# Editing a helical minibinder against an Acinetobacter Sel1 repeat protein

Target, a Sel1 repeat family protein from Acinetobacter (possibly one domain of it): MAFAINDLDTGLKAYYQKNYKVAFDSFEKSAKAGYSFSQNEYGLLFAEGLGVEQDYYKAYAWISVAAETENDQAIKNLKNFTQIFNIQEMKKAKELANQYKTLYLK

Starting minibinder: DELKRRARALARQVVDEFLAEHPEQERLSPEEIEQVKELAELMLERIGGEPLSKSERRIVRRAVRERAAEVAAER

Co-folded model of the target and the binder:
């Protein structure tokens, strides 16, 4: 099936096979379709630099979208960024997160 | 216990999201139920950060089956 839930399934299987490029591409599709689990996973790929160049700002932004729909793992993960960002970086990260919420929250 | 509650919540989420993407479909086929069981296992493993035990697999797979039966009965 060519639906976003299939992209979540593909992404998880690829992740466990350490095929991070496929995981990145698959999670992107399901994250943009509004699946909060995928939004959290997609953000974690950016945080860890798996399948993509590491980018803590995009990681924070995607995880923030997932947290807005009360994904428990995303809410927990957001707390870790207080140890990563200084005050100015956190402000920049929140601005990007607000942009992503406009684009990807339903 | 807490694991059973998480497994039931996850199973409900995945079954309902699957059917939401198939609006003409009222229930999952046996093959789709197996697909959703496998997906739910992968998701729960990802949340916990460890492979599932045999009992954890049984819990989540049962939760999927029970939710699928619930949805089929509700129409």

The site is largely helical, with exposed hydrophobic side chains among polar and charged ones. The binder's second helix lies across target Ile5, Leu8, Leu12, Tyr16 and Phe37, while its first helix meets target Phe3, Ile5 and Tyr35. All structures and outcomes here come from computational prediction, with no laboratory measurement behind them. Each step edits the working design, the best one so far.

## 1. Glu21 and Ile47

The binder edits are glutamate 21 to serine and isoleucine 47 to asparagine. Glu21, in helix 1, hydrogen-bonds to target Tyr35 and the backbone of target Ala4 and Ile5. Ile47, in helix 2, rests on target Phe37 and Gln73.

The pair is predicted to be strongly deleterious. Ser21 keeps only the Tyr35 bond, and Asn47 merely grazes its neighbours. Either loss could be responsible.

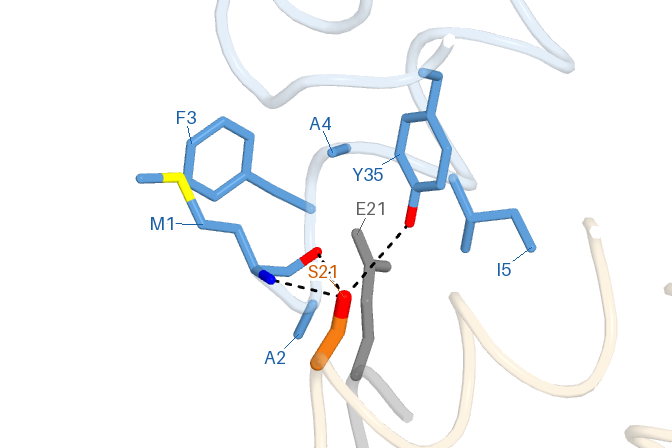
Glutamate 21 to serine near target Ala4, Ile5 and Tyr35, with the old side chain gray, the new one orange and the target blue. Dashes in these pictures mark polar contacts in a single prediction; a bond that most other predictions lack is treated as absent in the text.

## 2. Arg46 and Ile47

Binder arginine 46 goes to asparagine and isoleucine 47 to arginine. Arg46, in helix 2, lies along target Leu12 and Phe37, hydrogen-bonds to Tyr15 and forms a salt bridge with Glu41. Ile47 also covers Phe37.

The predicted effect is severely deleterious, and the binder cannot be placed reliably. Asparagine is probably too short to reach Glu41, while Arg47 would bring charge to an aromatic surface.

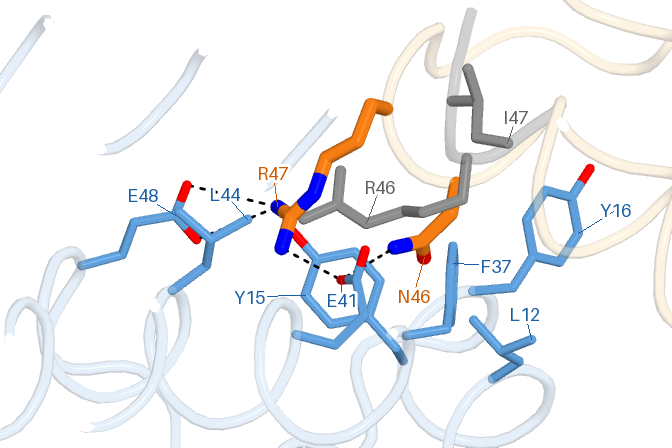
Arginine 46 to asparagine and isoleucine 47 to arginine, with target Tyr15, Phe37 and Glu41.

## 3. Ile59

Binder isoleucine 59 goes to glutamine. Ile59, in helix 3, has no lasting contact with the target.

This edit is predicted to be beneficial and enters the working design. Gln59 hydrogen-bonds to target Asn71, and the binder shifts. Helix 1 gives up contacts with target Phe3, Ile5 and Tyr35, while binder Ser53 and Ser55 bond to target Asp72 and the backbone of target Glu70, respectively. An amide probably suits this polar edge because it can both donate and accept hydrogen bonds.

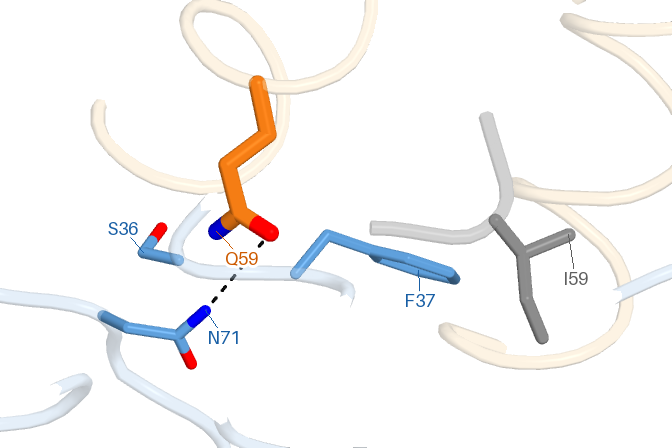
Isoleucine 59 to glutamine near target Ser36, Phe37 and Asn71, with the old binder laid onto the new pose.

## 4. Met43 and Arg67

The binder edits are methionine 43 to isoleucine and arginine 67 to lysine. Met43, in helix 2, touches target Leu8, Leu12 and Phe37. Arg67, in helix 3, bonds to target Asn6 and Asp9 but lies near the similarly charged Lys13.

Together they are predicted to be beneficial, and both are kept. The new residues retain those partners without the close approach to Lys13, and binder Ile47 and Glu56 gain contact with target Gln73. Less repulsion or a more rigid hydrophobic side chain could explain the gain.

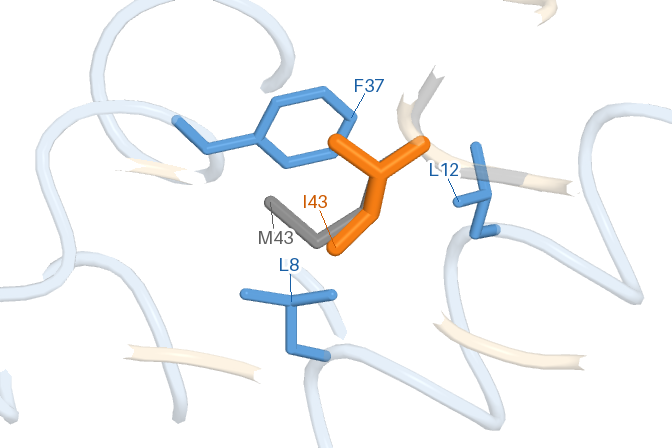
Methionine 43 to isoleucine against target Leu8, Leu12 and Phe37.

## 5. Leu39 and Gln59

Binder leucine 39 goes to valine and glutamine 59 to glutamate. Leu39, in helix 2, sits against target Ile5 and Asp9. Gln59 now bonds to target Asn71 and Gln73.

The combination is predicted to be strongly deleterious. Val39 no longer reaches Ile5. Glu59 keeps Asn71 but trades Gln73 for target Ser36 and the Phe37 backbone. Lost packing or added charge near an acidic edge may be the cause.

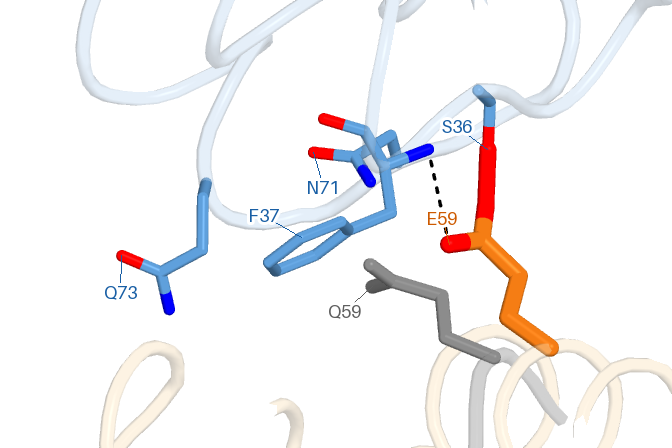
Glutamine 59 to glutamate among target Ser36, Phe37, Asn71 and Gln73.

## 6. Ile47

Binder isoleucine 47, which contacts target Phe37 and Gln73, goes to lysine.

This single edit is predicted to be strongly deleterious. Lys47 only brushes Phe37, and helix 3 loses bonds to target Asp72 and Gln73. The position seems to need compact hydrophobic bulk, consistent with the asparagine and arginine variants.

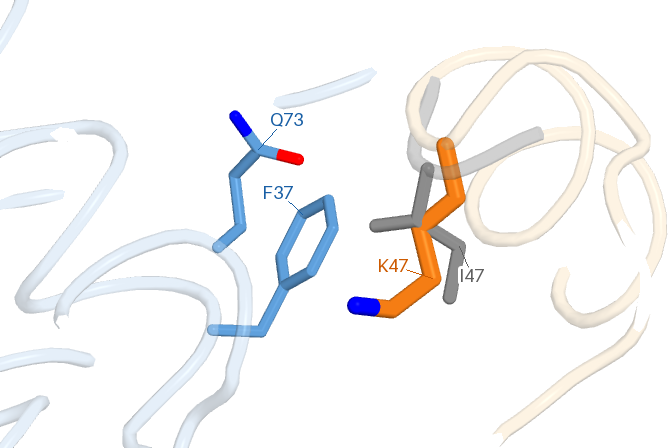
Isoleucine 47 to lysine beside target Phe37 and Gln73.

## 7. Ile43 and Ser55

The binder edits are isoleucine 43 to tryptophan and serine 55 to tyrosine. Ile43 nestles among target Leu8, Leu12 and Phe37. Ser55, in helix 3, bonds to the backbone of target Glu70 and Asp72.

The prediction is heavily deleterious, with a different binding pose. Trp43 leaves Leu8 and bonds to target Glu41, while Tyr55 finds no stable partner. One or both rings may be too large for the earlier fit.

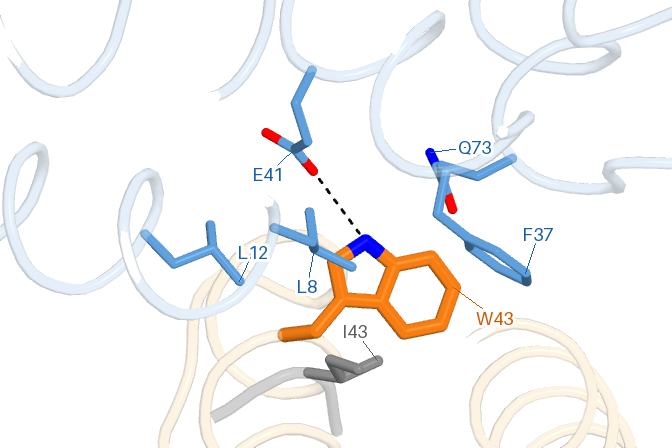
Isoleucine 43 to tryptophan with target Leu8, Leu12, Phe37 and Glu41.

## 8. Arg62

Binder arginine 62 goes to leucine. Arg62, in helix 3, leans on target Tyr35 and bonds to the Gly34 backbone.

The edit is predicted to be neutral and is not kept. Leu62 still touches Tyr35 but loses the bond, suggesting that the bond is dispensable or that leucine's packing compensates.

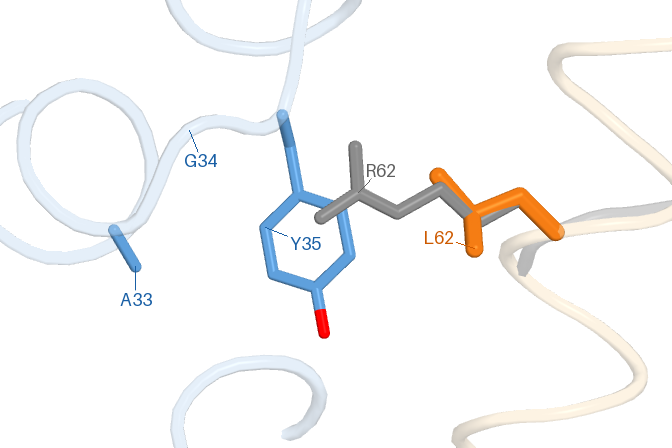
Arginine 62 to leucine near target Gly34 and Tyr35.

## 9. Leu39 and Leu42

Binder leucine 39 goes to asparagine and leucine 42 to tyrosine. Leu39 covers target Ile5 and Asp9. Leu42, a turn along helix 2, meets target Leu12, Lys13 and Tyr16.

These edits are predicted to be severely deleterious, leaving no dependable pose. A polar amide beside Ile5 or a bulky ring beside Tyr16 could each unseat the helix.

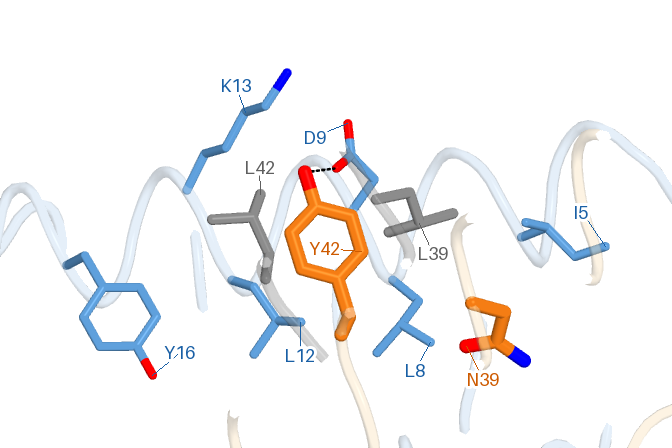
Leucine 39 to asparagine and leucine 42 to tyrosine, with target Ile5, Asp9, Leu12 and Tyr16.

## 10. Ile43 and Glu66

The binder edits are isoleucine 43 to methionine and glutamate 66 to leucine. Ile43 touches target Leu8, Leu12 and Phe37. Glu66, in helix 3, contacts target Ile5 and hydrogen-bonds to Tyr35.

A strongly deleterious effect is predicted. Met43 misses Leu12, Leu66 disengages, and the binder shifts, regaining helix 1 contacts while Ser53 and Ser55 lose their bonds. Methionine was tolerated in step 3, which points tentatively to the lost Tyr35 bond.

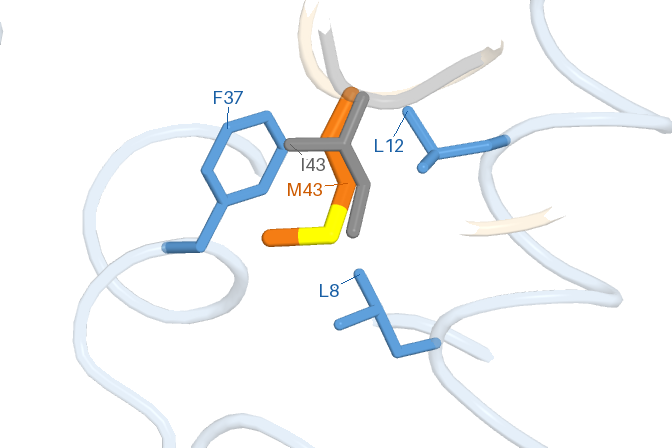
Isoleucine 43 to methionine against target Leu8, Leu12 and Phe37.

## 11. Leu39

Binder leucine 39, seated on target Ile5 and Asp9, goes to methionine.

The edit is predicted to be deleterious, though less so than the earlier pairs involving this position. Met39 keeps the same partners, so its own contacts do not explain the result. Binder Ser55 loses target Asp72 and binder Glu56 approaches that like charge, hinting that leucine's shape helps align the wider interface.

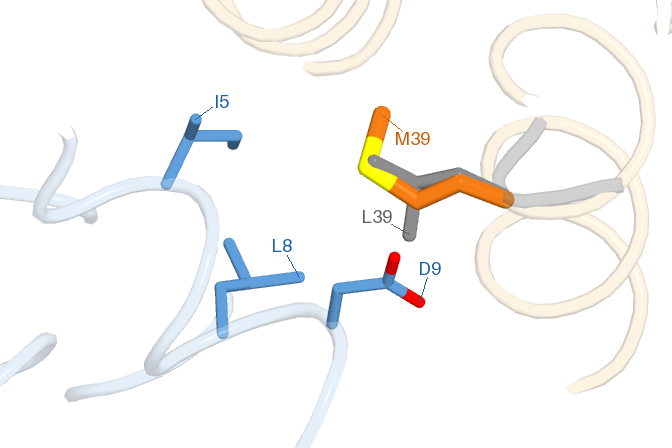
Leucine 39 to methionine beside target Ile5, Leu8 and Asp9.

## 12. Leu42 and Glu56

Binder leucine 42 goes to histidine and glutamate 56 to methionine. Leu42 lies against target Leu12, Lys13 and Tyr16, and Glu56, in helix 3, bonds to target Gln73.

The pair is predicted to be severely deleterious, and the placement becomes uncertain. Histidine may fit the greasy surface poorly, and methionine cannot replace the carboxylate's hydrogen bond.

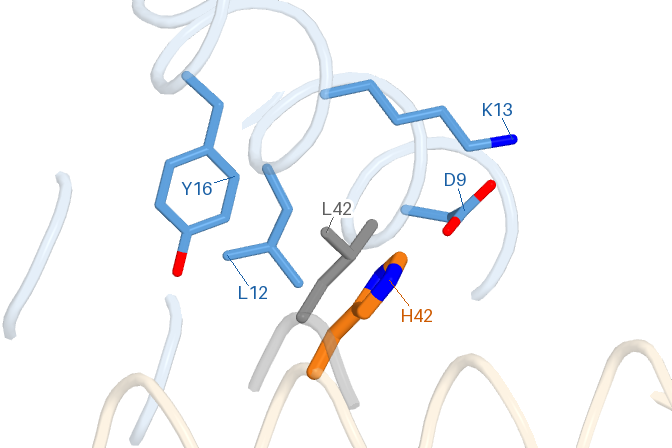
Leucine 42 to histidine near target Leu12, Lys13 and Tyr16.

## 13. Lys67

Binder lysine 67 goes to glutamate. Lys67 hydrogen-bonds to target Asn6 and forms a salt bridge with Asp9.

Reversing the charge is predicted to be strongly deleterious. Glu67 makes no lasting contact, and the binder moves, with its Arg46 and Ile47 leaving target Phe37. Repulsion from Asp9 is the likely cause.

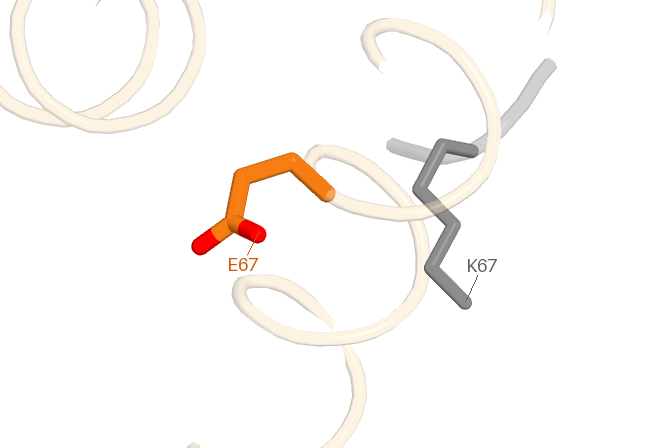
Lysine 67 to glutamate, with the old binder laid onto the new pose and no target residue close enough to draw.

## 14. Glu56 and Ala63

The binder edits are glutamate 56 to aspartate and alanine 63 to isoleucine. Glu56 bonds to target Gln73, while Ala63, in helix 3, just skims target Ile5.

The predicted outcome is deleterious. Asp56 loses its bond and sits near the negative target Asp72. Ile63 reaches target Ile5 and Leu8, but binder Ile43 loses Leu8 and Ile47 loses target Phe37, so the added bulk may displace existing packing.

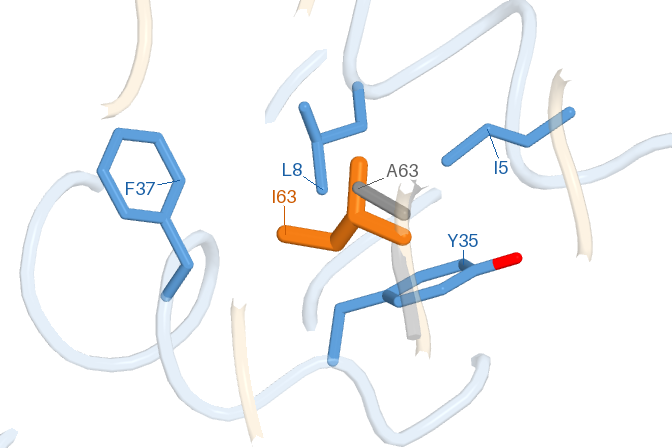
Alanine 63 to isoleucine with target Ile5, Leu8, Tyr35 and Phe37.

## 15. Leu42 and Lys67

Binder leucine 42 and lysine 67 both go to methionine. Leu42 touches target Leu12, Lys13 and Tyr16, and Lys67 bonds to target Asn6 and Asp9.

The change is predicted to be strongly deleterious. Met42 keeps leucine's partners, whereas Met67 exchanges its polar bonds for contact with target Ile5. The missing positive charge is the likelier cause, in line with step 13.

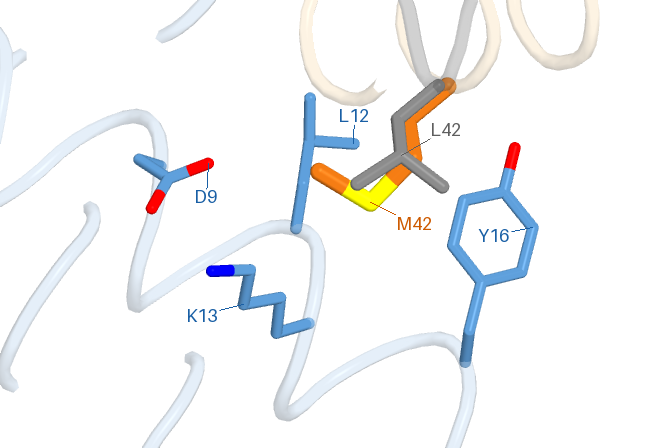
Leucine 42 to methionine beside target Leu12, Lys13 and Tyr16.

## 16. Arg46 and Glu70

The binder edits are arginine 46 to phenylalanine and glutamate 70 to serine. Arg46 engages target Tyr15, Tyr16, Phe37 and Glu41. Binder Glu70, in helix 3, spans target Phe3, Ile5 and Asn6.

This pairing is predicted to be heavily deleterious. Phe46 touches target Glu41 and Gln73 without arginine's salt bridge or hydrogen bonds. Ser70 still bonds to Asn6 but loses Ile5. Arginine's polar network is plausibly the greater loss.

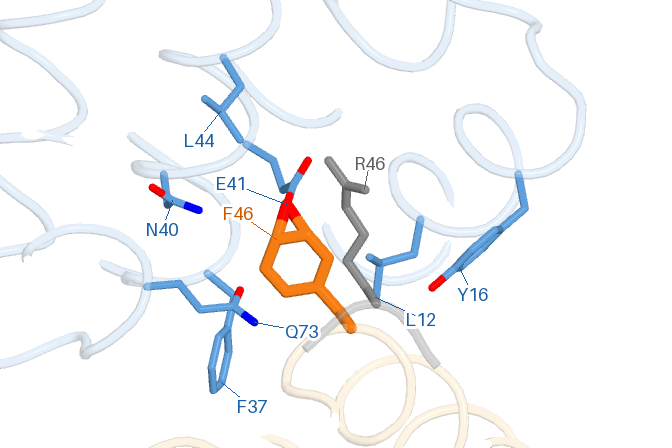
Arginine 46 to phenylalanine with target Phe37, Glu41 and Gln73.

## 17. Ser55 and Glu66

Binder serine 55 goes to lysine and glutamate 66 to tyrosine. Ser55 bonds to the backbone of target Glu70 and Asp72, and Glu66 to target Tyr35.

The edits are predicted to be strongly deleterious. Lys55 gains a salt bridge with target Glu70, and Tyr66 touches target Ile5 and Tyr35, but the original hydrogen bonds disappear. The larger side chains may prevent a close approach.

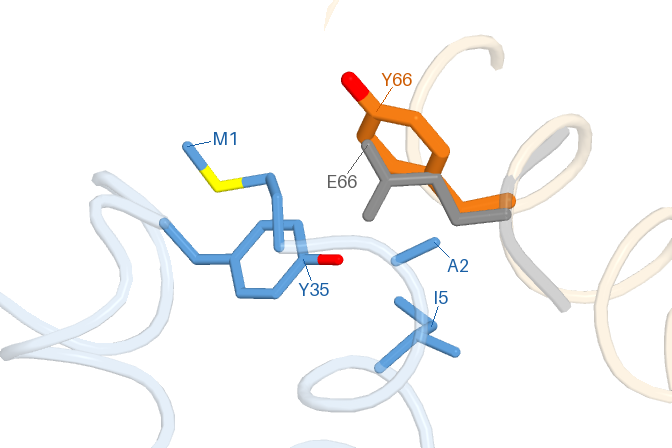
Glutamate 66 to tyrosine near target Ile5 and Tyr35.

## 18. Val36 and Glu66

The binder edits are valine 36 to isoleucine and glutamate 66 to aspartate. Val36, in helix 2, has no regular target partner. Glu66 touches target Ile5 and bonds to Tyr35.

The pair is predicted to be beneficial and joins the working design. Ile36 stays off the interface and Asp66 keeps the same partners, so contacts do not explain the gain. Better internal packing or a less mobile acid could contribute.

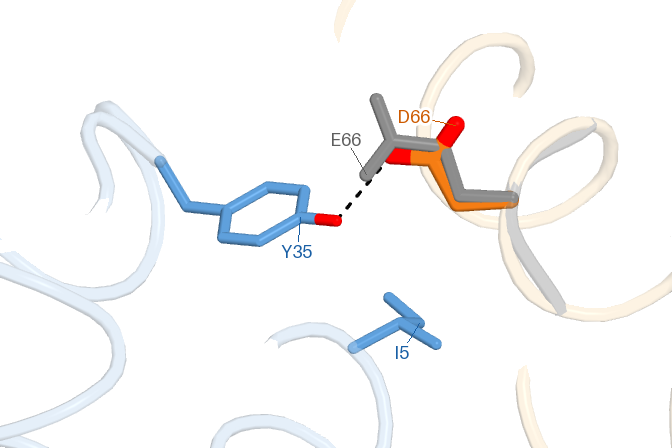
Glutamate 66 to aspartate beside target Ile5 and Tyr35.

## The resulting design

The best design overall: DELKRRARALARQVVDEFLAEHPEQERLSPEEIEQIKELAELILERIGGEPLSKSERRQVRRAVRDKAAEVAAER

It carries Ile36, Ile43, Gln59, Asp66 and Lys67. It is predicted to be far better than the start, with a confidently modelled interface.

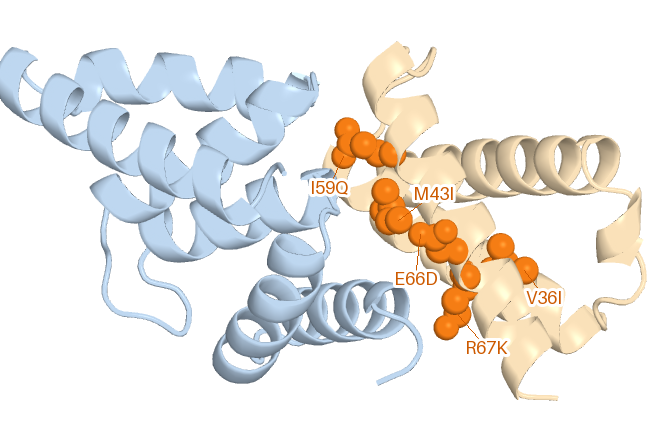
The final complex, with the target pale blue, the binder pale orange and side chains that differ from the start as orange spheres.

## What this target wants

The predictions favor aliphatic side chains on binder helix 2: Leu39, Leu42, Ile43 and Ile47, covering target Ile5, Leu8, Leu12, Tyr16 and Phe37. Among them, binder Arg46 supplies a long, positive side chain for target Tyr15 and Glu41.

On helix 3 they favor matched polar groups: a small hydroxyl at 55 for the backbone of target Glu70 and Asp72, glutamate at 56 for Gln73, an amide at 59 for Asn71, an acid at 66 for Tyr35, and a positive charge at 67 for Asp9. Position 62 tolerates leucine.

They argue against lysine at 47, an acid at 67 and even methionine at 39, each tested alone. Evidence from paired edits, which is less certain, also disfavors rings at 42, 43 and 46, large side chains at 55, and loss of the acid at 66.